Side-chain changes in a minibinder against a ferritin-like diiron protein

The target was a ferritin-like diiron domain-containing protein from Clostridia.

Target sequence: MDFKESKTKVNLMRAFAGESQARNRYDMAAETAKNKKYNIIERLFKYTASQEQAHAKVFYDALKSLNGQTITIDNGSYPVDAYDDILKLLRTSAHNEYEEHDVVYKEFADIVT

Starting binder: VEDFYEKLNELFDDFDGDDEELFEALEEFLEKFLPGIDPDDKEVKEAANAILRILKIASKKFN

A model of the two together, with the target as the first chain:
């Protein structure tokens, strides 16, 4: 068994989980903006959520050869940011997207190279 | 800062295009808008910068 391949499946599942929870948080942020009638902000959050879902699919498709298996991940760290304030939602979205993108993809790139 | 969000509605609610075209237009607008923001209006400046950052990250794709 190749230790690098074993770490690759865990990192793919971690990336899938990260994108999946982010997608849900953006959908909820969009609902908050919709309720306040800030239509363009709502569309921005919906657009971002659809991008996270597309990224999640890429990671999950890479795991298809493991159908029937359960992959355990134990180092998840995800924000709680269900604010009612649009500026706070924008602020945390801009920050969290940068940090999650940088960390997750750096680990993924390290494994692939 | 709520006036800024309402201004975006006014400018883009009738936009005739898909999301990609809309957000390209929004990014271009914000890049022109940012230099003209009153430096003392920090919330609007922060909101515009946050939207731009979100747009630039979202435009990065694996393909």
């Amino acid at each position: 068994m190749d230790f690098k391949e074993s770490k690759t499946k865990v990192n793919l599942m971690r990336a899938f989980a990260g994108e999946s929870q982010a997608r849900n948080r953006y959908d909820m942020a969009a609902e908050t903006a919709k309720n306040k009638k800030y239509n363009i902000i709502e569309r921005l959050f919906k657009y971002t959520a659809s991008q996270e879902q597309a990224h999640a699919k890429v990671f999950y498709d890479a795991l298809k050869s493991l159908n029937g298996q359960t992959i355990t991940i134990d180092n998840g760290s995800y924000p709680v940011d269900a604010y009612d304030d649009i500026l706070k939602l924008l602020r945390t979205s801009a920050h969290n997207e940068y940090e999650e993108h940088d960390v997750v993809y750096k680990e993924f790139a390290d494994i692939v190279t | 800062v709520e006036d800024f969000y309402e201004k975006l509605n006014e400018l883009f609610d009738d936009f005739d295009g898909d999301d990609e075209e809309l957000f390209e237009a929004l990014e271009e607008f914000l890049e022109k808008f940012l230099p003209g923001i009153d430096p003392d209006d920090k919330e609007v400046k922060e909101a515009a910068n946050a939207i731009l950052r979100i747009l630039k990250i979202a435009s990065k794709k694996f393909n």

All structures and binding effects described here were computed, and would need experiments to confirm them.

The mutant bearing A to L at position 47 was predicted to bind far worse than the starting design, the first reference. In the binder's third helix, alanine had only grazed the target's L87 and L90. Leucine pressed against both, but the binder's Y5 lost its hold on them, and its E2 left the target's Y38. The larger side chain probably crowded its neighbours out.

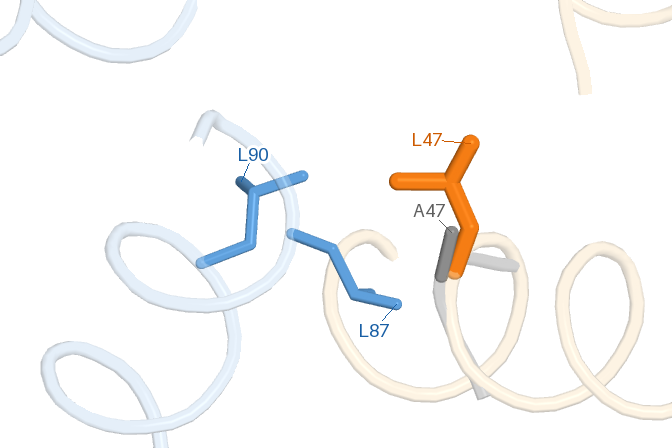
A to L at position 47 beside target L87 and L90, with the old side chain gray, the new one orange and target residues blue. Only one of the repeated predictions is pictured each time, with dashes for its possible hydrogen bonds; some don't hold up in repeat predictions, and the text doesn't count them.

Following Y to R at position 5, N to A at 9 and F to M at 23, predicted binding fell sharply. No reliable bound arrangement emerged, so only the former contacts offered clues. In the first helix, Y5 had lain against the target's Y38, I41, I86 and L90, and N9 had hydrogen-bonded to the target backbone at K37, N39 and I40. In the second, F23 had covered target R43, L44 and Y47. Arginine suits a greasy patch poorly and alanine's side chain cannot hydrogen-bond, but the blame could not be apportioned.

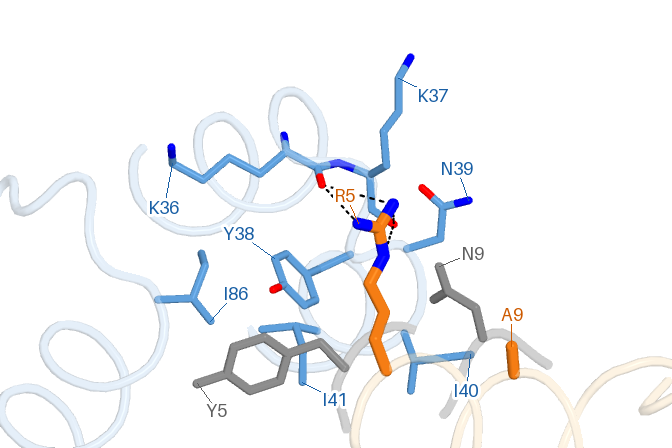
Y to R at position 5 and N to A at 9, with target K37, Y38, N39, I40, I41 and I86.

Together, Y to L at position 5, E to D at 6 and F to K at 23 appeared detrimental to modelled binding. Leucine kept the target's Y38, I41 and I86 but lacked tyrosine's contact with L90 and its hydrogen bond to the L87 backbone. Aspartate hydrogen-bonded to target Y38, while lysine retained only Y47 of phenylalanine's partners. Thinner hydrophobic coverage plausibly outweighed the new bond.

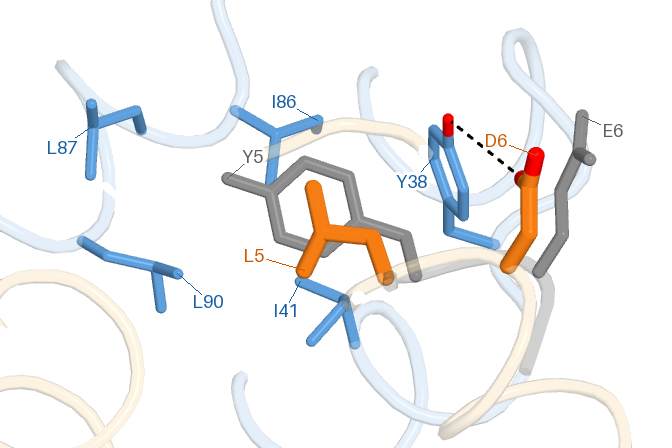
Y to L at position 5 and E to D at 6, with target Y38, I41, I86, L87 and L90.

E to R at position 6, in the binder's first helix, left predicted binding essentially as it was. Both side chains rested on the target's Y38, suggesting that their long stems mattered more there than their charge.

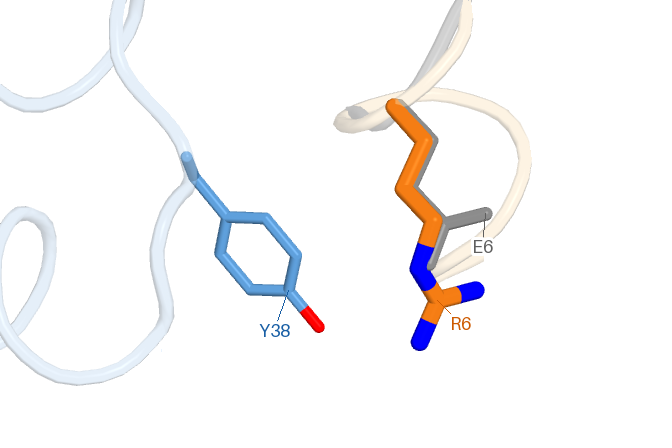
E to R at position 6, with target Y38.

The mutant carrying F to Q at position 12, E to W at 46 and F to M at 62 was expected to bind less well than the reference. Glutamine, in the first helix, kept contact with the target's I40 and hydrogen-bonded to its R43. In the third helix, methionine reached target Q51, and tryptophan lay against L87 and R91 but could not replace glutamate's salt bridge to R91. That loss may have contributed, as may the vanished hydrogen bond between binder D13 and target N39.

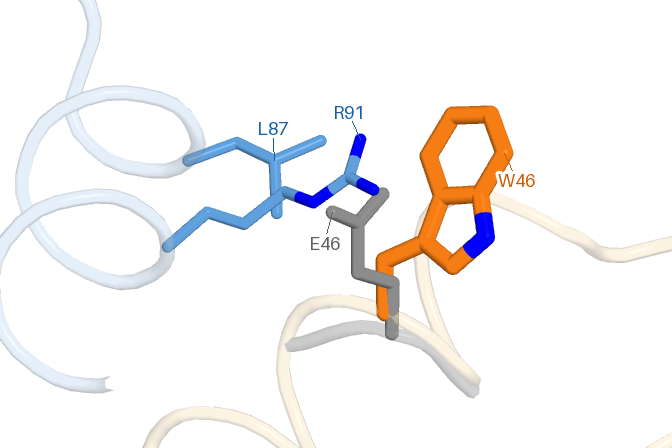
E to W at position 46, with target L87 and R91.

After E to D at position 2, Y to K at 5 and E to Q at 20, computed binding was reduced. Aspartate let go of the target's Y38, and glutamine, in the second helix, lost a marginal contact with its Y47. Lysine turned toward target K36, K37 and Y38, abandoning I41, I86, L87 and L90. Uncovering that hydrophobic patch seemed the likeliest cost.

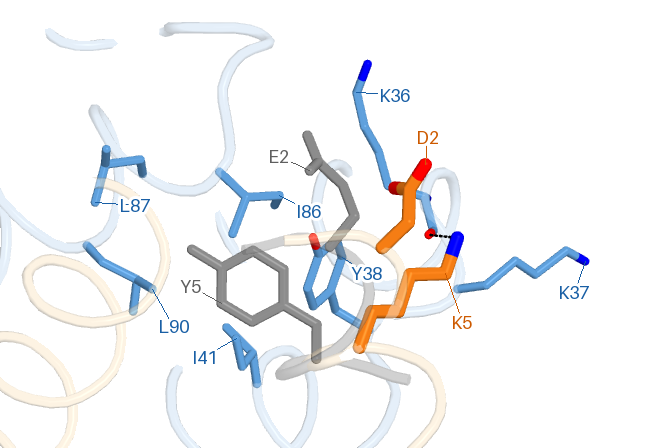
Y to K at position 5 and E to D at 2, with target K36, K37, Y38, I41, I86, L87 and L90.

The combination of N to Q at position 9, E to A at 43 and F to Y at 62 looked unfavorable for predicted binding. Glutamine, one carbon longer than asparagine, kept the hydrogen bond to the target backbone at N39 but lost those at K37 and I40. In the third helix, alanine drew away from target L87, while tyrosine settled against Q51 and H55. Backbone hydrogen bonds demand precise geometry, so the longer amide was a reasonable suspect.

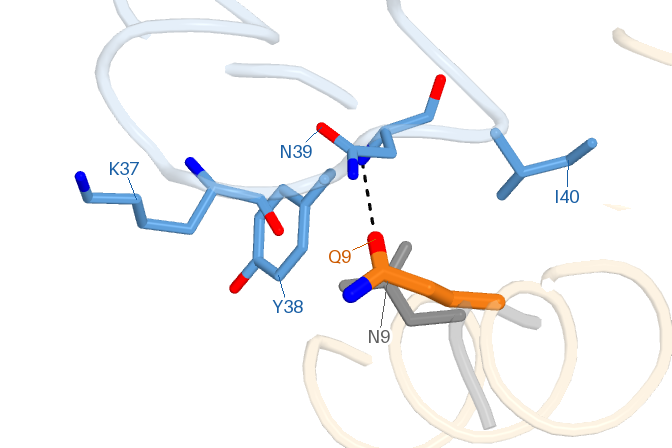
N to Q at position 9, with target K37, Y38, N39 and I40.

D to G at position 13, R to V at 53 and I to A at 57 left the binder's computed affinity about the same. Glycine, in the loop after the first helix, gave up the hydrogen bond to the target's N39. In the third helix, valine kept target A94 and alanine kept E97, but both lost Y98. These contacts seemed dispensable, unless opposing effects had cancelled.

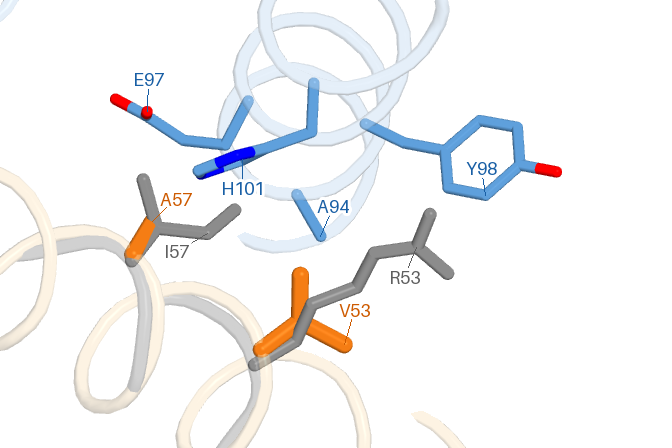
I to A at position 57 and R to V at 53, with target A94, E97, Y98 and H101.

The mutant with R to V at position 53, A to L at 58 and F to N at 62 was predicted to bind better than the reference. All lay in the third helix. Valine again kept the target's A94. Where alanine had scarcely reached target Y47 and Q51, leucine fitted against both and T48. Asparagine exchanged a glancing contact with target H55 for a hydrogen bond to Y47. Filling spare room and adding a polar bond could both have helped, though neither was tested alone. This mutant became the reference.

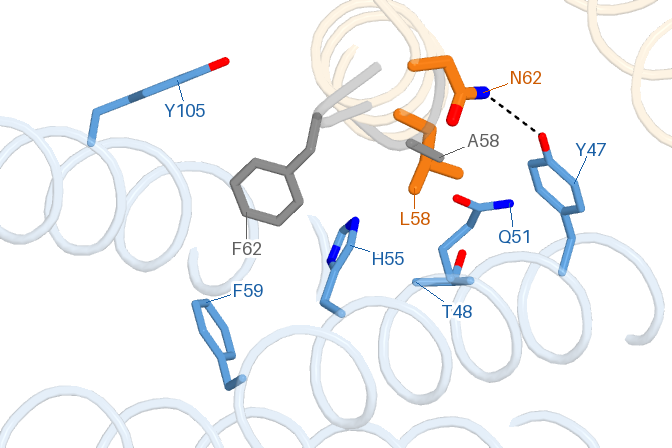
A to L at position 58 and F to N at 62, with target Y47, T48, Q51 and H55.

Following K to S at position 61, near the end of the third helix, predicted binding was little altered. Lysine had formed salt bridges with the target's E52 and E97, whereas serine merely brushed Q51 and H55. Charge pairs exposed to water often contribute little, which might explain the tolerance.

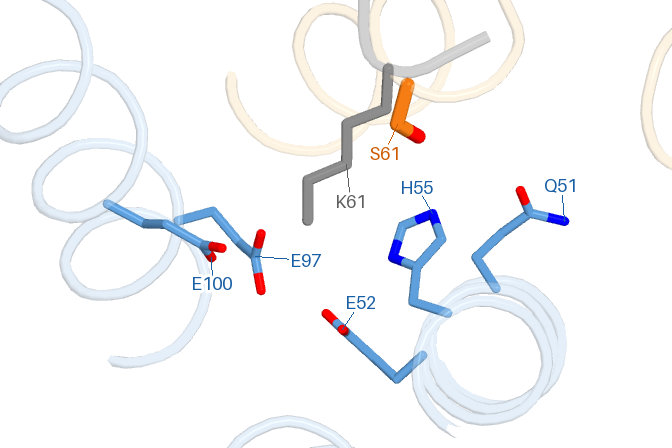
K to S at position 61, with target Q51, E52, H55, E97 and E100.

E to D at position 43 appeared inconsequential for modelled binding. The shorter acid still leaned on the target's L87, and new contacts from binder I51 to target I41 and binder I57 to target H101 brought no evident benefit.

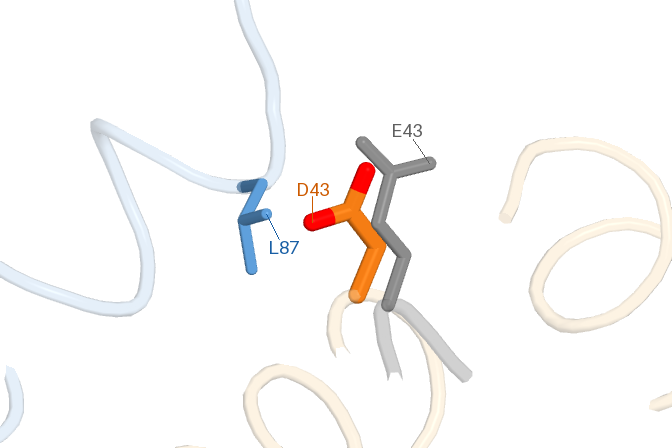
E to D at position 43, with target L87.

E to L at position 20 of the binder left expected binding much as before. Glutamate had no lasting partner in this reference, and leucine only skimmed the target's Y47, probably burying too little surface to matter.

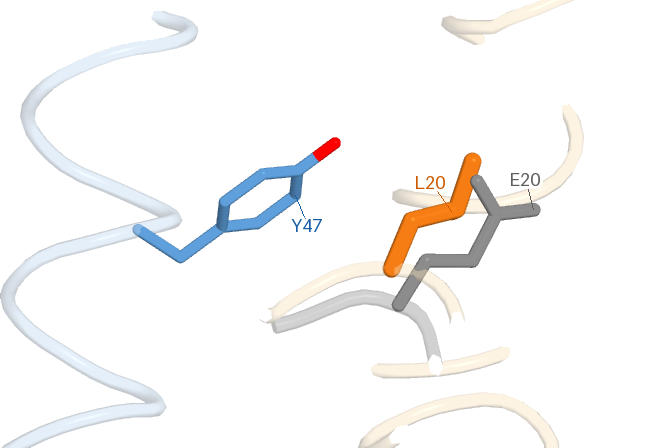
E to L at position 20, with target Y47.

The mutant bearing E to K at position 43 was computed to bind about as well as the reference. Lysine met the target's L87 just as glutamate and aspartate had, implying that this contact was indifferent to the sign of the charge.

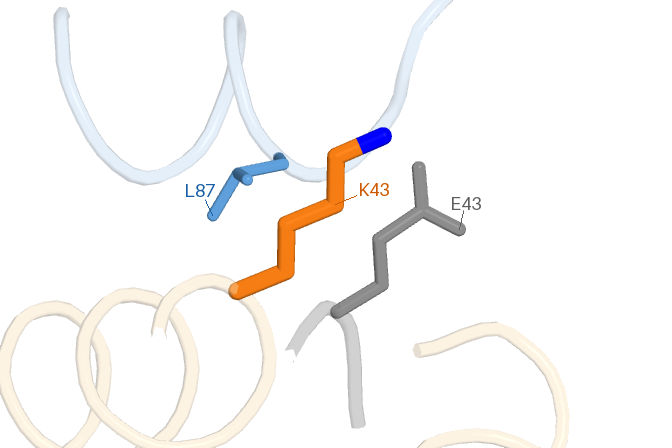
E to K at position 43, with target L87.

With E to D at position 2, L to Q at 26 and I to M at 57, predicted binding declined. Aspartate this time hydrogen-bonded to the target's Y38, and glutamine, in the second helix, stayed at the fringe of its I40. Methionine lost target Y98, but so had alanine in an earlier mutant without apparent harm. The binder's N9 and D13 also lost contacts with target N39, yet the contacts gave no clear explanation.

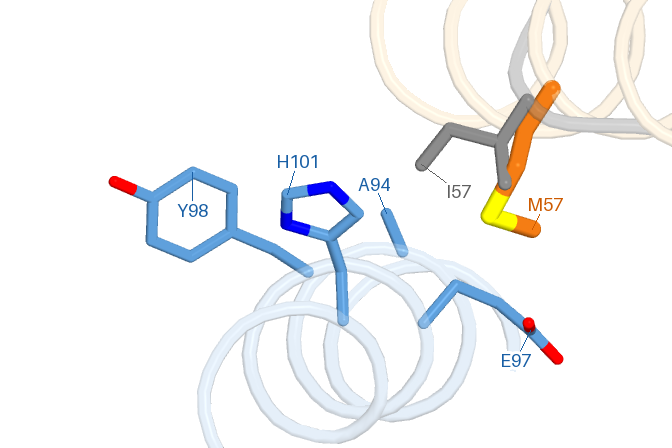
I to M at position 57, with target A94, E97, Y98 and H101.

Y to V at position 5, F to M at 23 and A to F at 50 together appeared severely detrimental to predicted binding, and no dependable complex was obtained. Valine was probably too short to cover tyrosine's patch on the target. In the third helix, A50 had sat directly against target L90, where a phenyl ring may not have fitted. The contribution of each change remained unresolved.

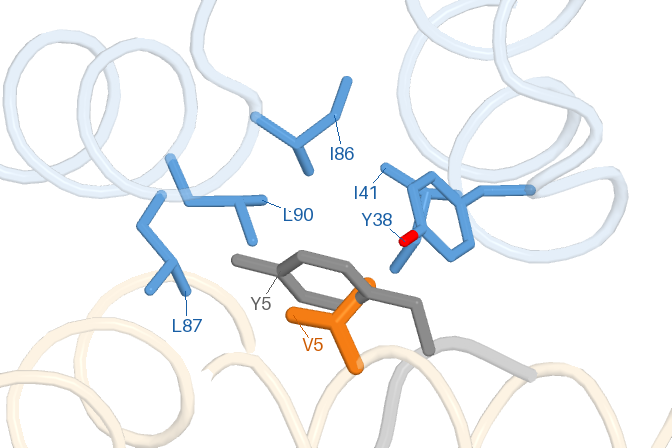
Y to V at position 5, with target Y38, I41, I86, L87 and L90.

F to M at position 23, made alone, strengthened the binder's predicted binding. Methionine kept the target's R43, L44 and Y47, while binder L26 closed on target I40, and binder I57 and K61 reached target H101. A flexible, nonpolar chain may have let the helices seat more closely than the rigid ring had. The two earlier mutants containing this change had therefore probably suffered from their other changes. This mutant became the reference.

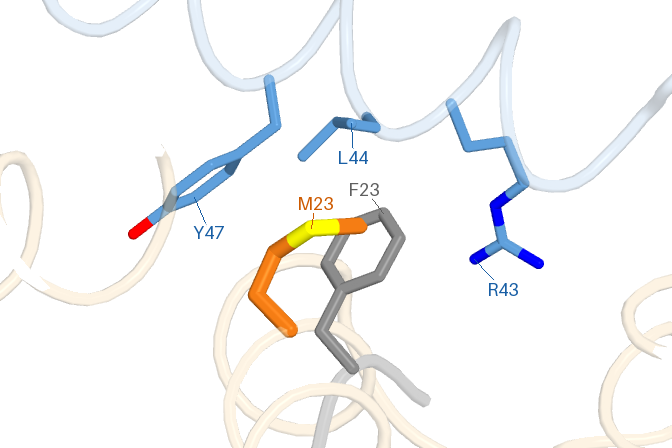
F to M at position 23, with target R43, L44 and Y47.

Following D to S at position 18, in the loop before the second helix, computed binding was effectively unchanged. Neither side chain made a lasting contact with the target, and the reference was retained.

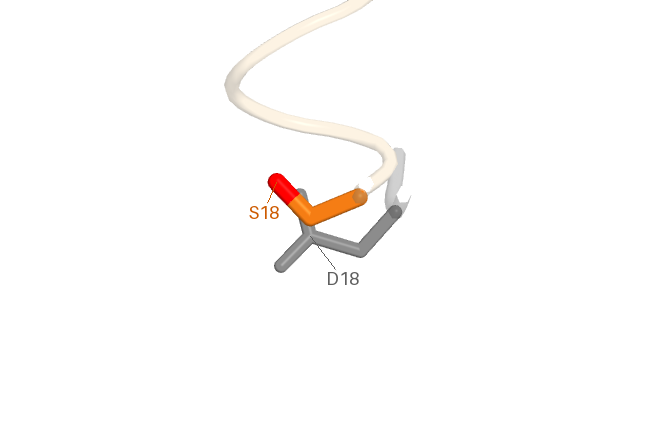
D to S at position 18, with no target residue near enough to be drawn.

The best design overall carried F to M at position 23, R to V at 53, A to L at 58 and F to N at 62. It was predicted to bind better than the starting design, with a confidently modelled interface in which the binder's N62 now hydrogen-bonded to target Q51.

Final binder: VEDFYEKLNELFDDFDGDDEELMEALEEFLEKFLPGIDPDDKEVKEAANAILVILKILSKKNN

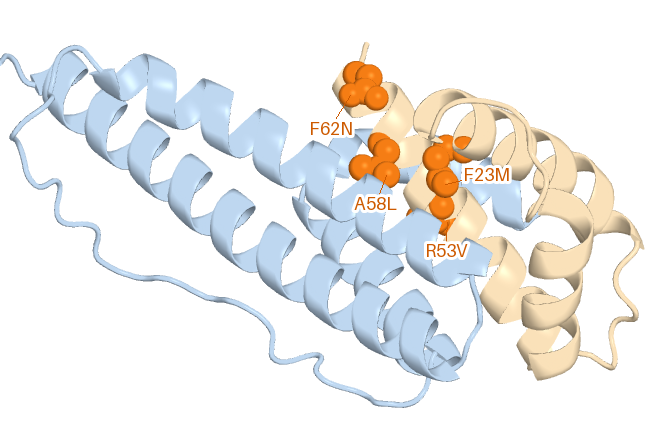
The final complex, with the target pale blue, the binder pale orange and side chains that differ from the start shown as orange spheres.

The predictions favored a binder that covered the target's hydrophobic surface with carefully sized side chains. Tyrosine at binder position 5 spanned target Y38, I41, I86 and L90, and asparagine at 9 matched the backbone from K37 to I40. Every mutant replacing either fared worse, although always alongside other changes. Methionine at 23 suited target R43, L44 and Y47, while the binder's I51, I54 and L55 gathered around target L44. Leucine at 58 against target Y47, T48 and Q51 was favored in company with valine at 53 and asparagine at 62.

The predictions argued against bulk near target L87 and L90, clearly at binder position 47 and possibly at 50. More tentatively, they discouraged lysine at 23 and the loss of the acid at 46 that paired with target R91. Binder positions 6, 18, 20, 43 and 61 tolerated the single changes tried, so modelled binding seemed to depend more on close fit than on charge at those sites.